Nanobody designs against a GIY-YIG domain-containing protein

A glutamine on one strand of the target, a GIY-YIG domain-containing protein, sat at the centre of the binding site, enclosed by side chains from the nanobody's loops and framework. The effects on binding described here are computational judgements of modelled interfaces, and neither structures nor outcomes were measured. Residues are numbered sequentially along each chain, not by an antibody scheme.

Target sequence: MYFVYLLGCKDGSIYTGITNDLKQRLNRHKKGKGGNYTRAKGAEKILYTEQHANRSSALKREAEIKRLTRQKKLDLIQSSA

Starting nanobody: QVQLQESGGGLVQAGGSLRLSCAASGSPSRIINSGWYRQAPGKQRELVAAITNSRRADYANSVKGRFTISRDNAANTVYLQMNSLKPEDTAVYYCNVMFIDERNIIDAYWGQGTQVTVSS

Predicted structure:
Amino acid sequence: MYFVYLLGCKDGSIYTGITNDLKQRLNRHKKGKGGNYTRAKGAEKILYTEQHANRSSALKREAEIKRLTRQKKLDLIQSSA
Amino acid sequence: QVQLQESGGGLVQAGGSLRLSCAASGSPSRIINSGWYRQAPGKQRELVAAITNSRRADYANSVKGRFTISRDNAANTVYLQMNSLKPEDTAVYYCNVMFIDERNIIDAYWGQGTQVTVSS
Repeated sequence: MYFVYLLGCKDGSIYTGITNDLKQRLNRHKKGKGGNYTRAKGAEKILYTEQHANRSSALKREAEIKRLTRQKKLDLIQSSA
Repeated sequence: QVQLQESGGGLVQAGGSLRLSCAASGSPSRIINSGWYRQAPGKQRELVAAITNSRRADYANSVKGRFTISRDNAANTVYLQMNSLKPEDTAVYYCNVMFIDERNIIDAYWGQGTQVTVSS
């Protein structure tokens, strides 16, 4: 089981990622161990996530979301609120 | 607190159909998406189907084409239509609702489960 997620950073940027353990991944981001992008930008909070049963569907969806403009990512976040 | 109540399980012959319902009550803060999981005896709980608030759905390969997840936002209810049931679909089925709490921790509300038994 896999999660595709949008992570809000301290500078207002939005990071797109995939994980099989969302709580562990958020903890790593907050401790600066989530990778170069989120360490440089300062991870803050998960803004959106999707549950995926298959790694292939999650990877495809992650790629789709990464291609979205910032406004379209914000639209996804607002649809869950 | 949100409470989830599953219904619609039971005993059915192979090839038959069942429709599961998951009704949410209470006052959820920030719901992100919903899913149906199942757990057979001695096995780990697996995601069967998931749906977003915009009704984008995803399915496990073992049920694709046979199961359909849907939601009625006005009724706060998520459904799982299960067609062409097989004995290997026998499990306790759980619904969940994922949310982000005030501390930015992702967590889920879970139902108590409903038994589905498919006889050959």

That glutamine, Gln51, hydrogen-bonded to the binder's Asn33, Tyr37 and Asn96. CDR2 lay over the target's Glu50, His52 and nearby helix, while CDR3 reached toward its Lys45 and Leu22. Each candidate was built on the current lead, initially the starting nanobody, and compared with it.

The first candidate combined binder Asn33 to Asp, Thr52 to Ala and Arg56 to Tyr. Asn33, in CDR1, had hydrogen-bonded to the target's Gln51 and Thr49 backbone. In CDR2, Thr52 had rested on target Glu50 and Arg56 on target Arg61. The set was predicted to be very harmful. No reliable binding arrangement emerged, and this candidate alone could not show which substitution was responsible.

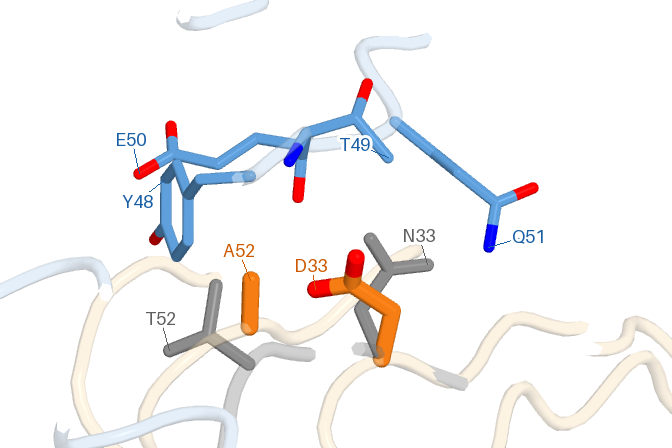
Binder Asn33 to Asp and Thr52 to Ala, overlaid on the earlier pose near target Thr49, Glu50 and Gln51, with old side chains gray, new ones orange and target residues blue. Each close-up shows one of several predicted models, with close polar atoms joined by dashes; the text goes by what most predictions agree on, which may be fewer bonds.

Arg30 to Leu altered a CDR1 residue that only grazed the target's Leu47, Ile77, Ser80 and Ala81. It was predicted to be severely harmful, leaving no credible complex. Such light contacts did not explain the result.

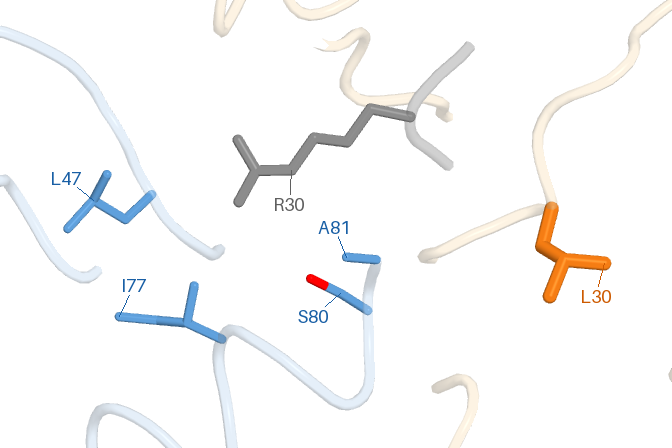
Binder Arg30 to Leu, overlaid on the earlier pose near target Leu47, Ile77, Ser80 and Ala81.

In CDR2, Asn53 to Asp changed a residue that brushed the target's Ser79 and Ser80. This was predicted to be very harmful, and the binder's placement became uncertain. A negative charge may be unwelcome at a helix's C-terminal end, where backbone carbonyls are exposed.

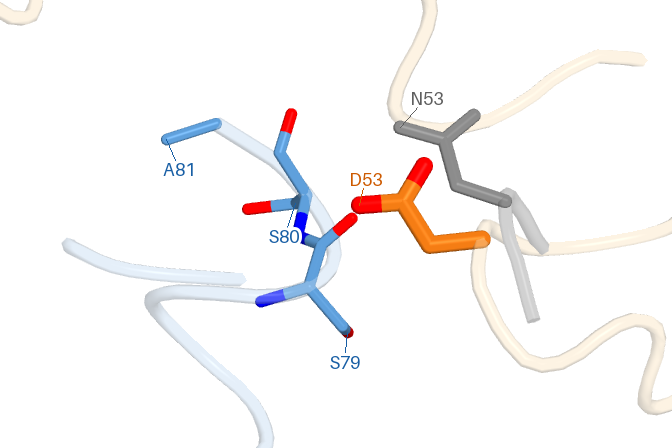
Binder Asn53 to Asp, overlaid on the earlier pose beside target Ser79, Ser80 and Ala81.

Asp107 to Trp replaced a CDR3 residue in faint contact with the target's Lys23. The substitution was predicted to be strongly harmful, with no dependable pose. Lost charge attraction or added bulk could have mattered, but the contacts gave little evidence.

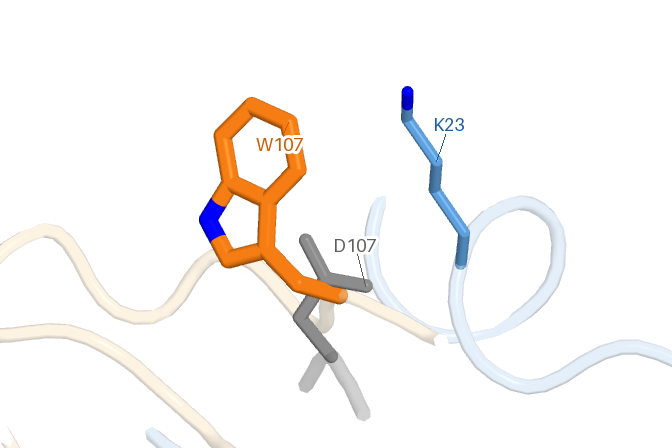
Binder Asp107 to Trp near target Lys23.

Asp58 to Ala, Ile100 to Phe and Asn104 to Asp came together. The binder's Asp58, in CDR2, had lain against target His52 and hydrogen-bonded to Ser57 and the Ala53 backbone. In CDR3, Ile100 had touched target Leu47, and Asn104 target Lys45. The combination was predicted to be very harmful and gave no settled complex. Alanine cannot make the aspartate's side-chain bonds, which was one possible cause.

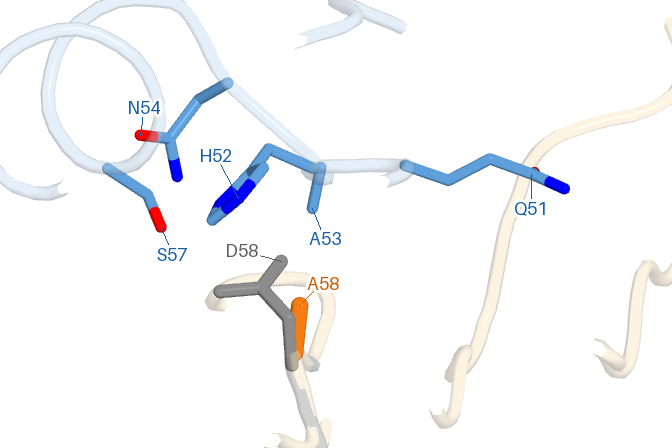
Binder Asp58 to Ala beside target His52, Ala53 and Ser57.

Another candidate joined binder Thr52 to Ala and Arg56 to Tyr with Met98 to Asn. The first two positions had faced target Glu50 and Arg61, while Met98, in CDR3, had covered target Phe3, Thr49 and Gln51. Predicted to be helpful, it became the current lead. Ala52 fitted against the target's Tyr48 and Glu50, Tyr56 spread across its Glu50, His52 and Arg61, and Asn98 kept only light contact. The binder's Arg30 and Ile32 also gained hydrogen bonds to the target strand. Exchanging a repulsive arginine pairing for aromatic packing plausibly contributed, though no substitution was isolated.

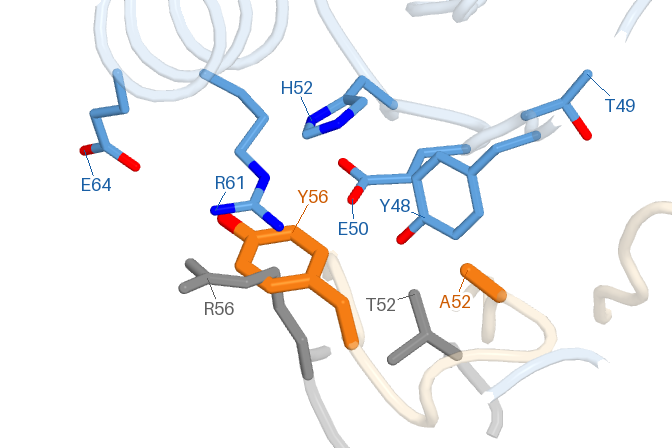
Binder Arg56 to Tyr and Thr52 to Ala with target Tyr48, Glu50, His52 and Arg61.

Next came binder Asp58 to Gln, Asn98 to Thr and Ile100 to Trp. Asp58 had held target His52, Ala53 and Ser57, Asn98 had skimmed target Phe3 and Gln51, and Ile100 now lay on target Ile46. Together they were predicted to be very harmful. Gln58 kept the bond to target Ser57 but lost the one to the Ala53 backbone, while Thr98 and Trp100 found no new partners. The recently gained CDR1 bonds also disappeared, so the damage may have been spread across the interface.

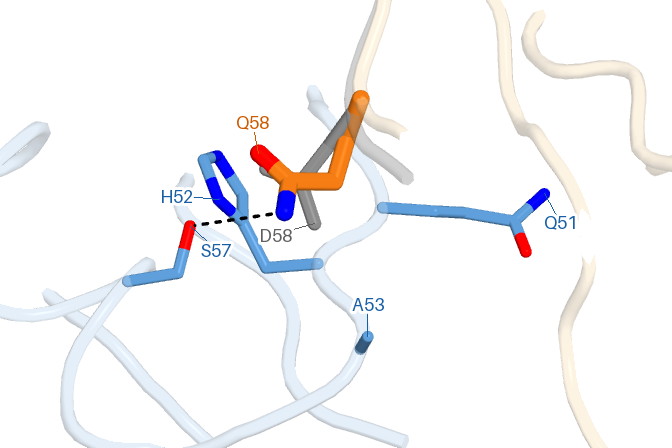
Binder Asp58 to Gln near target His52, Ala53 and Ser57.

Ile106 to Val shortened a CDR3 side chain resting on the target's Leu22, Lys23 and Leu26. It was predicted to be harmless but was not carried forward. Valine retained only Leu22, suggesting that the outer contacts added little.

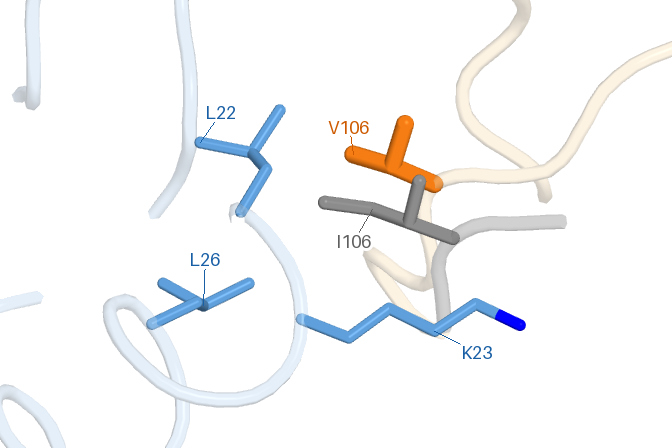
Binder Ile106 to Val with target Leu22, Lys23 and Leu26.

The binder's Asn104, which touched target Lys30 and Lys45 and hydrogen-bonded to the Glu44 backbone, was changed to Arg. The prediction was neutral, and the lead stood. Arginine kept only the Lys45 contact, so the asparagine's other interactions appeared dispensable.

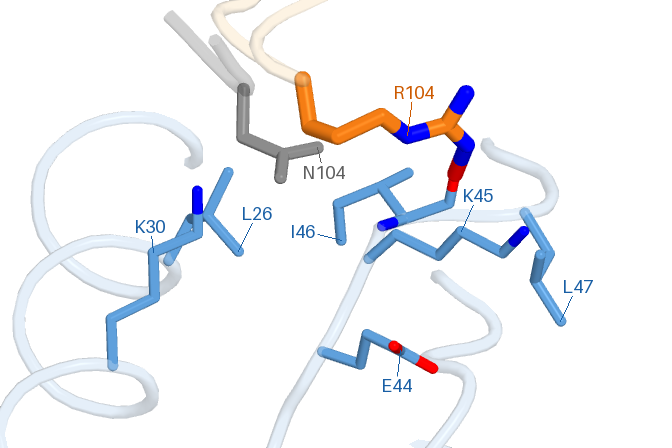
Binder Asn104 to Arg near target Lys30, Glu44 and Lys45.

Asn53 to Ser changed the CDR2 residue now lying against the target's Ser80. This was predicted to be helpful and was adopted. Serine kept that contact, and the binder's Asn104 gained a bond to the target's Ile46 backbone, although the Arg30 and Ile32 bonds in CDR1 were lost. A small, uncharged residue probably suited the helix end better than either asparagine or aspartate.

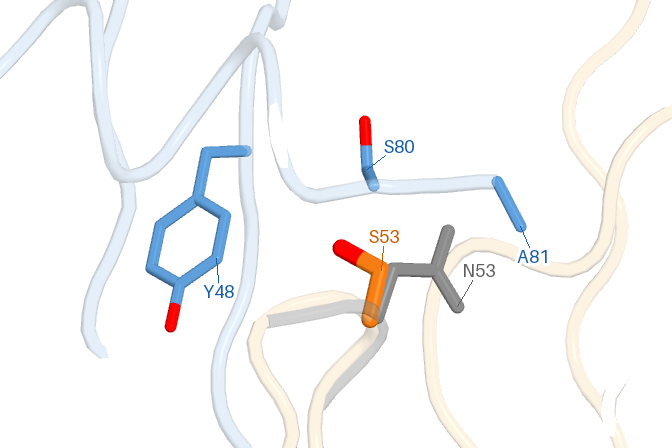
Binder Asn53 to Ser near target Tyr48, Ser80 and Ala81.

Binder Ile32 to Leu, Asn33 to Phe and Tyr56 to Phe were tried together. Ile32 had sat on target Tyr48 and Thr49, Asn33 had hydrogen-bonded to target Thr49 and Gln51, and Tyr56 had covered target Glu50, His52 and Arg61. The candidate was predicted to be severely harmful. Leu32 and Phe56 kept their partners, whereas Phe33 offered only nonpolar contact with target Phe3, Thr49 and Gln51. The binder's Ser54 also lost its bond to target Tyr48. Leaving these polar groups without their partners was a likely cost.

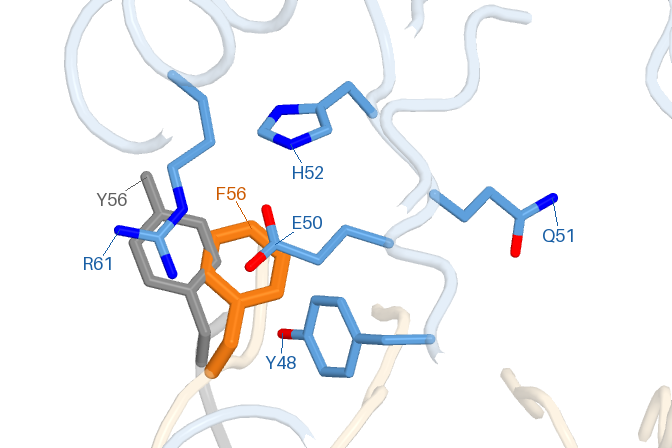
Binder Tyr56 to Phe with target Glu50, His52 and Arg61.

Ile32 to Tyr, Ser53 to Glu and Ser54 to Met enlarged the binder residues around the target's Tyr48 and Ser80. Ile32 had touched Tyr48 and Thr49, Ser53 had touched Ser80, and Ser54 had hydrogen-bonded to Tyr48. This set was predicted to be very harmful, with no trustworthy pose. Crowding, the lost hydroxyls or another acid at the helix end could each have contributed.

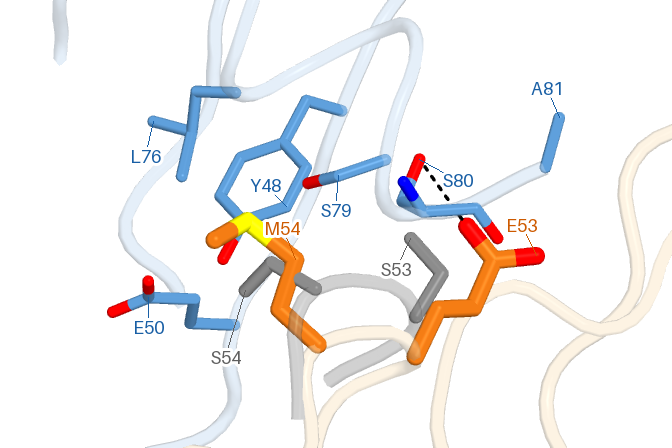
Binder Ser54 to Met and Ser53 to Glu near target Tyr48, Ser79 and Ser80.

The following candidate carried binder Ala52 to Val, Asp58 to Val and Ile106 to Asn. Ala52 had nestled against target Tyr48 and Glu50, Asp58 had bonded to target Ala53 and Ser57, and Ile106 had touched target Leu22. It was predicted to be strongly harmful and could not be placed with confidence. Every replacement of Asp58 had now accompanied a large decline, though always alongside other substitutions.

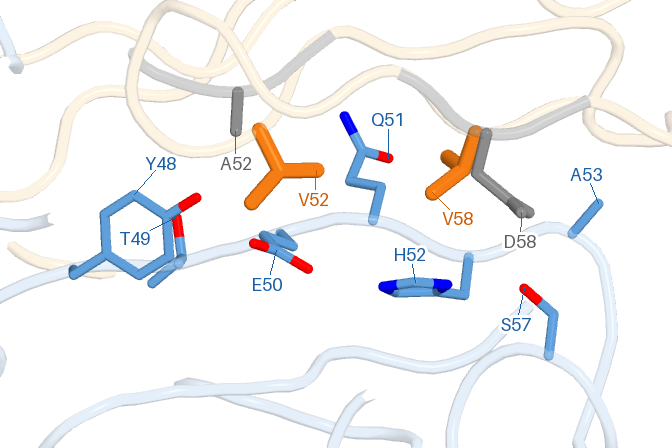
Binder Asp58 to Val and Ala52 to Val, overlaid on the earlier pose near target Tyr48, Glu50, Ala53 and Ser57.

Binder Asn33 to Asp was then tested alone, altering the residue that hydrogen-bonded to target Thr49 and Gln51. It was predicted to be very harmful, again without a reliable pose. Aspartate has nearly the same shape but cannot donate a side-chain hydrogen bond, and it would bury a charge. This substitution may therefore have accounted for the first candidate's result.

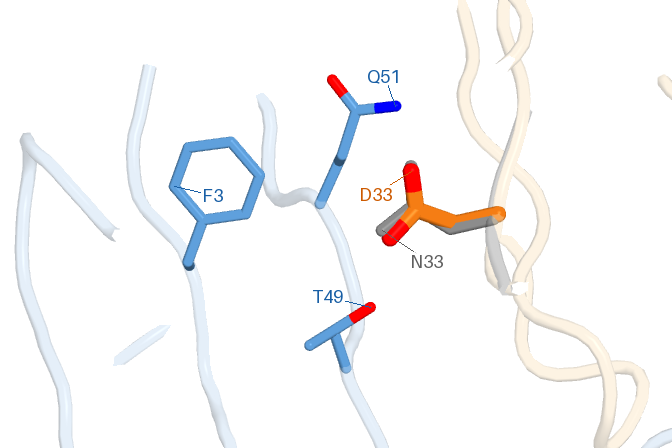
Binder Asn33 to Asp, overlaid on the earlier pose near target Phe3, Thr49 and Gln51.

Asn104 to Gly removed a CDR3 side chain from a position that touched target Lys45 and Ile46 and bonded to the latter's backbone. The change was predicted to be helpful, making this the current lead. Glycine made little contact itself, but the backbone of binder Glu102 gained a hydrogen bond to target Lys45. Extra flexibility may have let the loop settle against the strand.

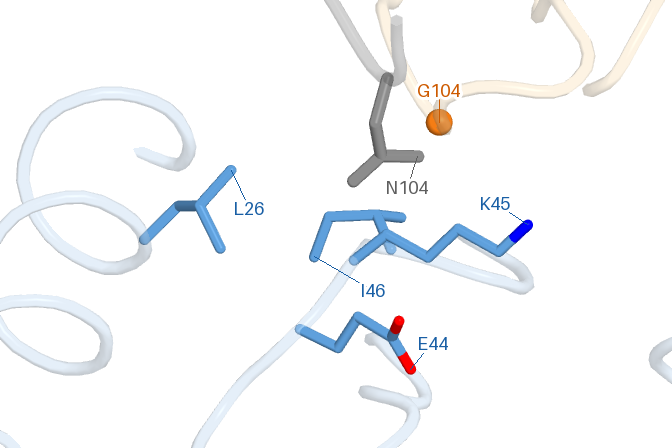
Binder Asn104 to Gly near target Glu44, Lys45 and Ile46.

Gly104 to Pro stiffened that same binder position, which only skimmed target Lys45 and Ile46. It was predicted to be harmful. Proline rested on Lys45, but the bond from binder Glu102 was lost, suggesting that loop shape mattered more here than side-chain contact.

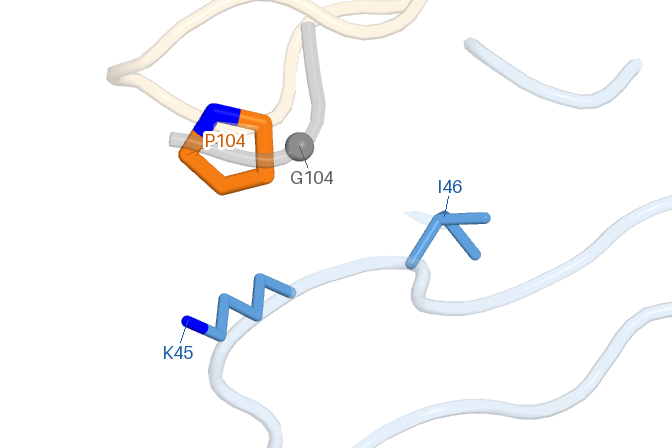
Binder Gly104 to Pro beside target Lys45 and Ile46.

Binder Asn33 to Leu, Asn96 to Asp and Ile100 to Tyr were combined. Both asparagines had hydrogen-bonded to target Gln51, Asn33 also to Thr49, and Ile100 had lain on target Ile46. The candidate was predicted to be very harmful. Leu33 made only packing contacts and Asp96 had no stable partner, although Tyr100 gained a bond to target Thr49. Dismantling the network around Gln51 probably outweighed that gain.

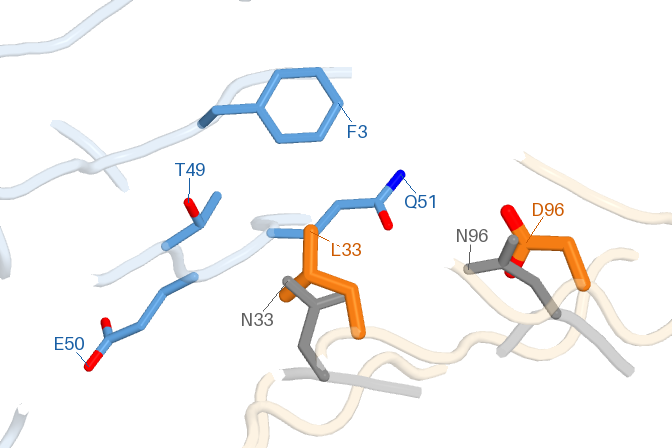
Binder Asn33 to Leu and Asn96 to Asp near target Phe3, Thr49 and Gln51.

Arg103 to Leu changed a CDR3 residue that just reached the target's Lys45. It was predicted to be harmless and was not retained. Leucine stayed equally peripheral, and new CDR1 hydrogen bonds to target Ser80 and Thr49 brought no evident benefit.

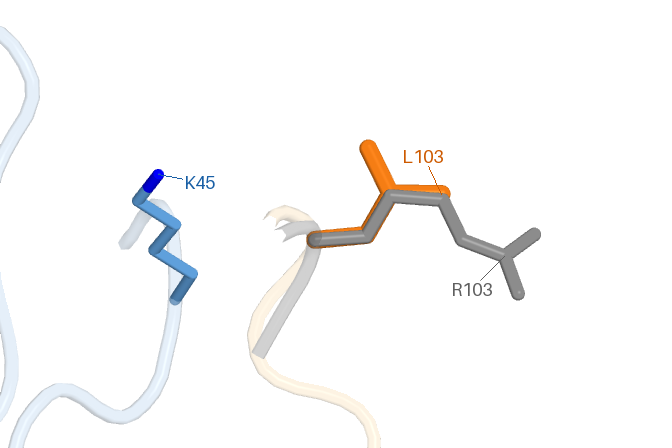
Binder Arg103 to Leu near target Lys45.

Ile31 to Gln replaced a CDR1 residue at the fringe of the target's Ser80. The predicted effect was neutral, so the lead was unchanged. Glutamine made no lasting contact, as might be expected of a position largely outside the interface.

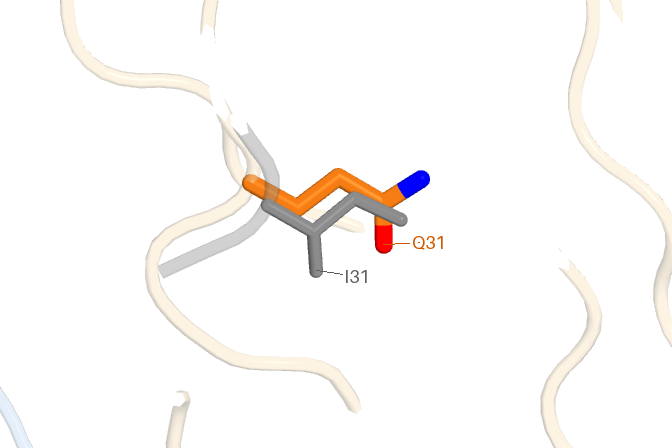
Binder Ile31 to Gln, with no target residue close enough to be drawn.

The best design overall carried Thr52 to Ala, Asn53 to Ser, Arg56 to Tyr, Met98 to Asn and Asn104 to Gly. It was predicted to be far better than the start, with a confidently modelled interface.

Final nanobody: QVQLQESGGGLVQAGGSLRLSCAASGSPSRIINSGWYRQAPGKQRELVAAIASSRYADYANSVKGRFTISRDNAANTVYLQMNSLKPEDTAVYYCNVNFIDERGIIDAYWGQGTQVTVSS

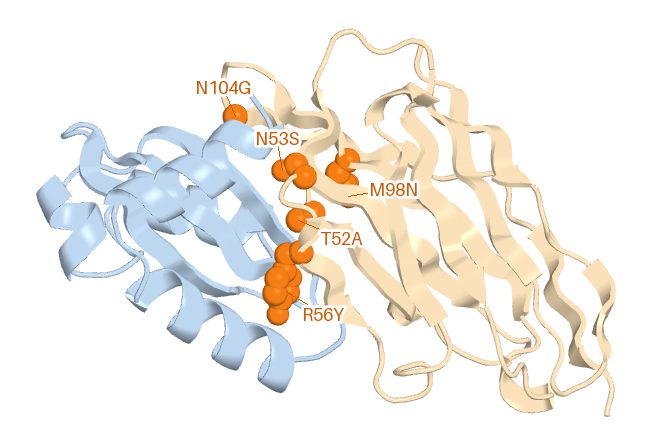
The whole final complex, with the target pale blue, the binder pale orange and side chains that differ from the start as orange spheres.

For this target, the predictions favored neutral hydrogen-bonding partners around its Gln51, supplied by binder Asn33, Tyr37 and Asn96, with framework Leu47 and Ala50 packed alongside. They also favored keeping binder Asp58 against the target's Ala53 backbone and Ser57. Binder Ala52 beside target Tyr48 and Tyr56 across target Glu50, His52 and Arg61 were supported as part of a group. Small hydroxyl side chains at binder positions 53 and 54 suited the target's Tyr48, Ser79 and Ser80. In CDR3, glycine was preferred at 104, and Ile100 remained against target Ile46.

The predictions argued against acids at binder positions 33 and 53, proline at 104 and, on evidence from combined substitutions, hydrophobic residues at 33. Binder positions 31, 103 and 106 tolerated the single substitutions tried, but Arg30 and Asp107 did not, so light contact alone was a poor guide to what could be replaced.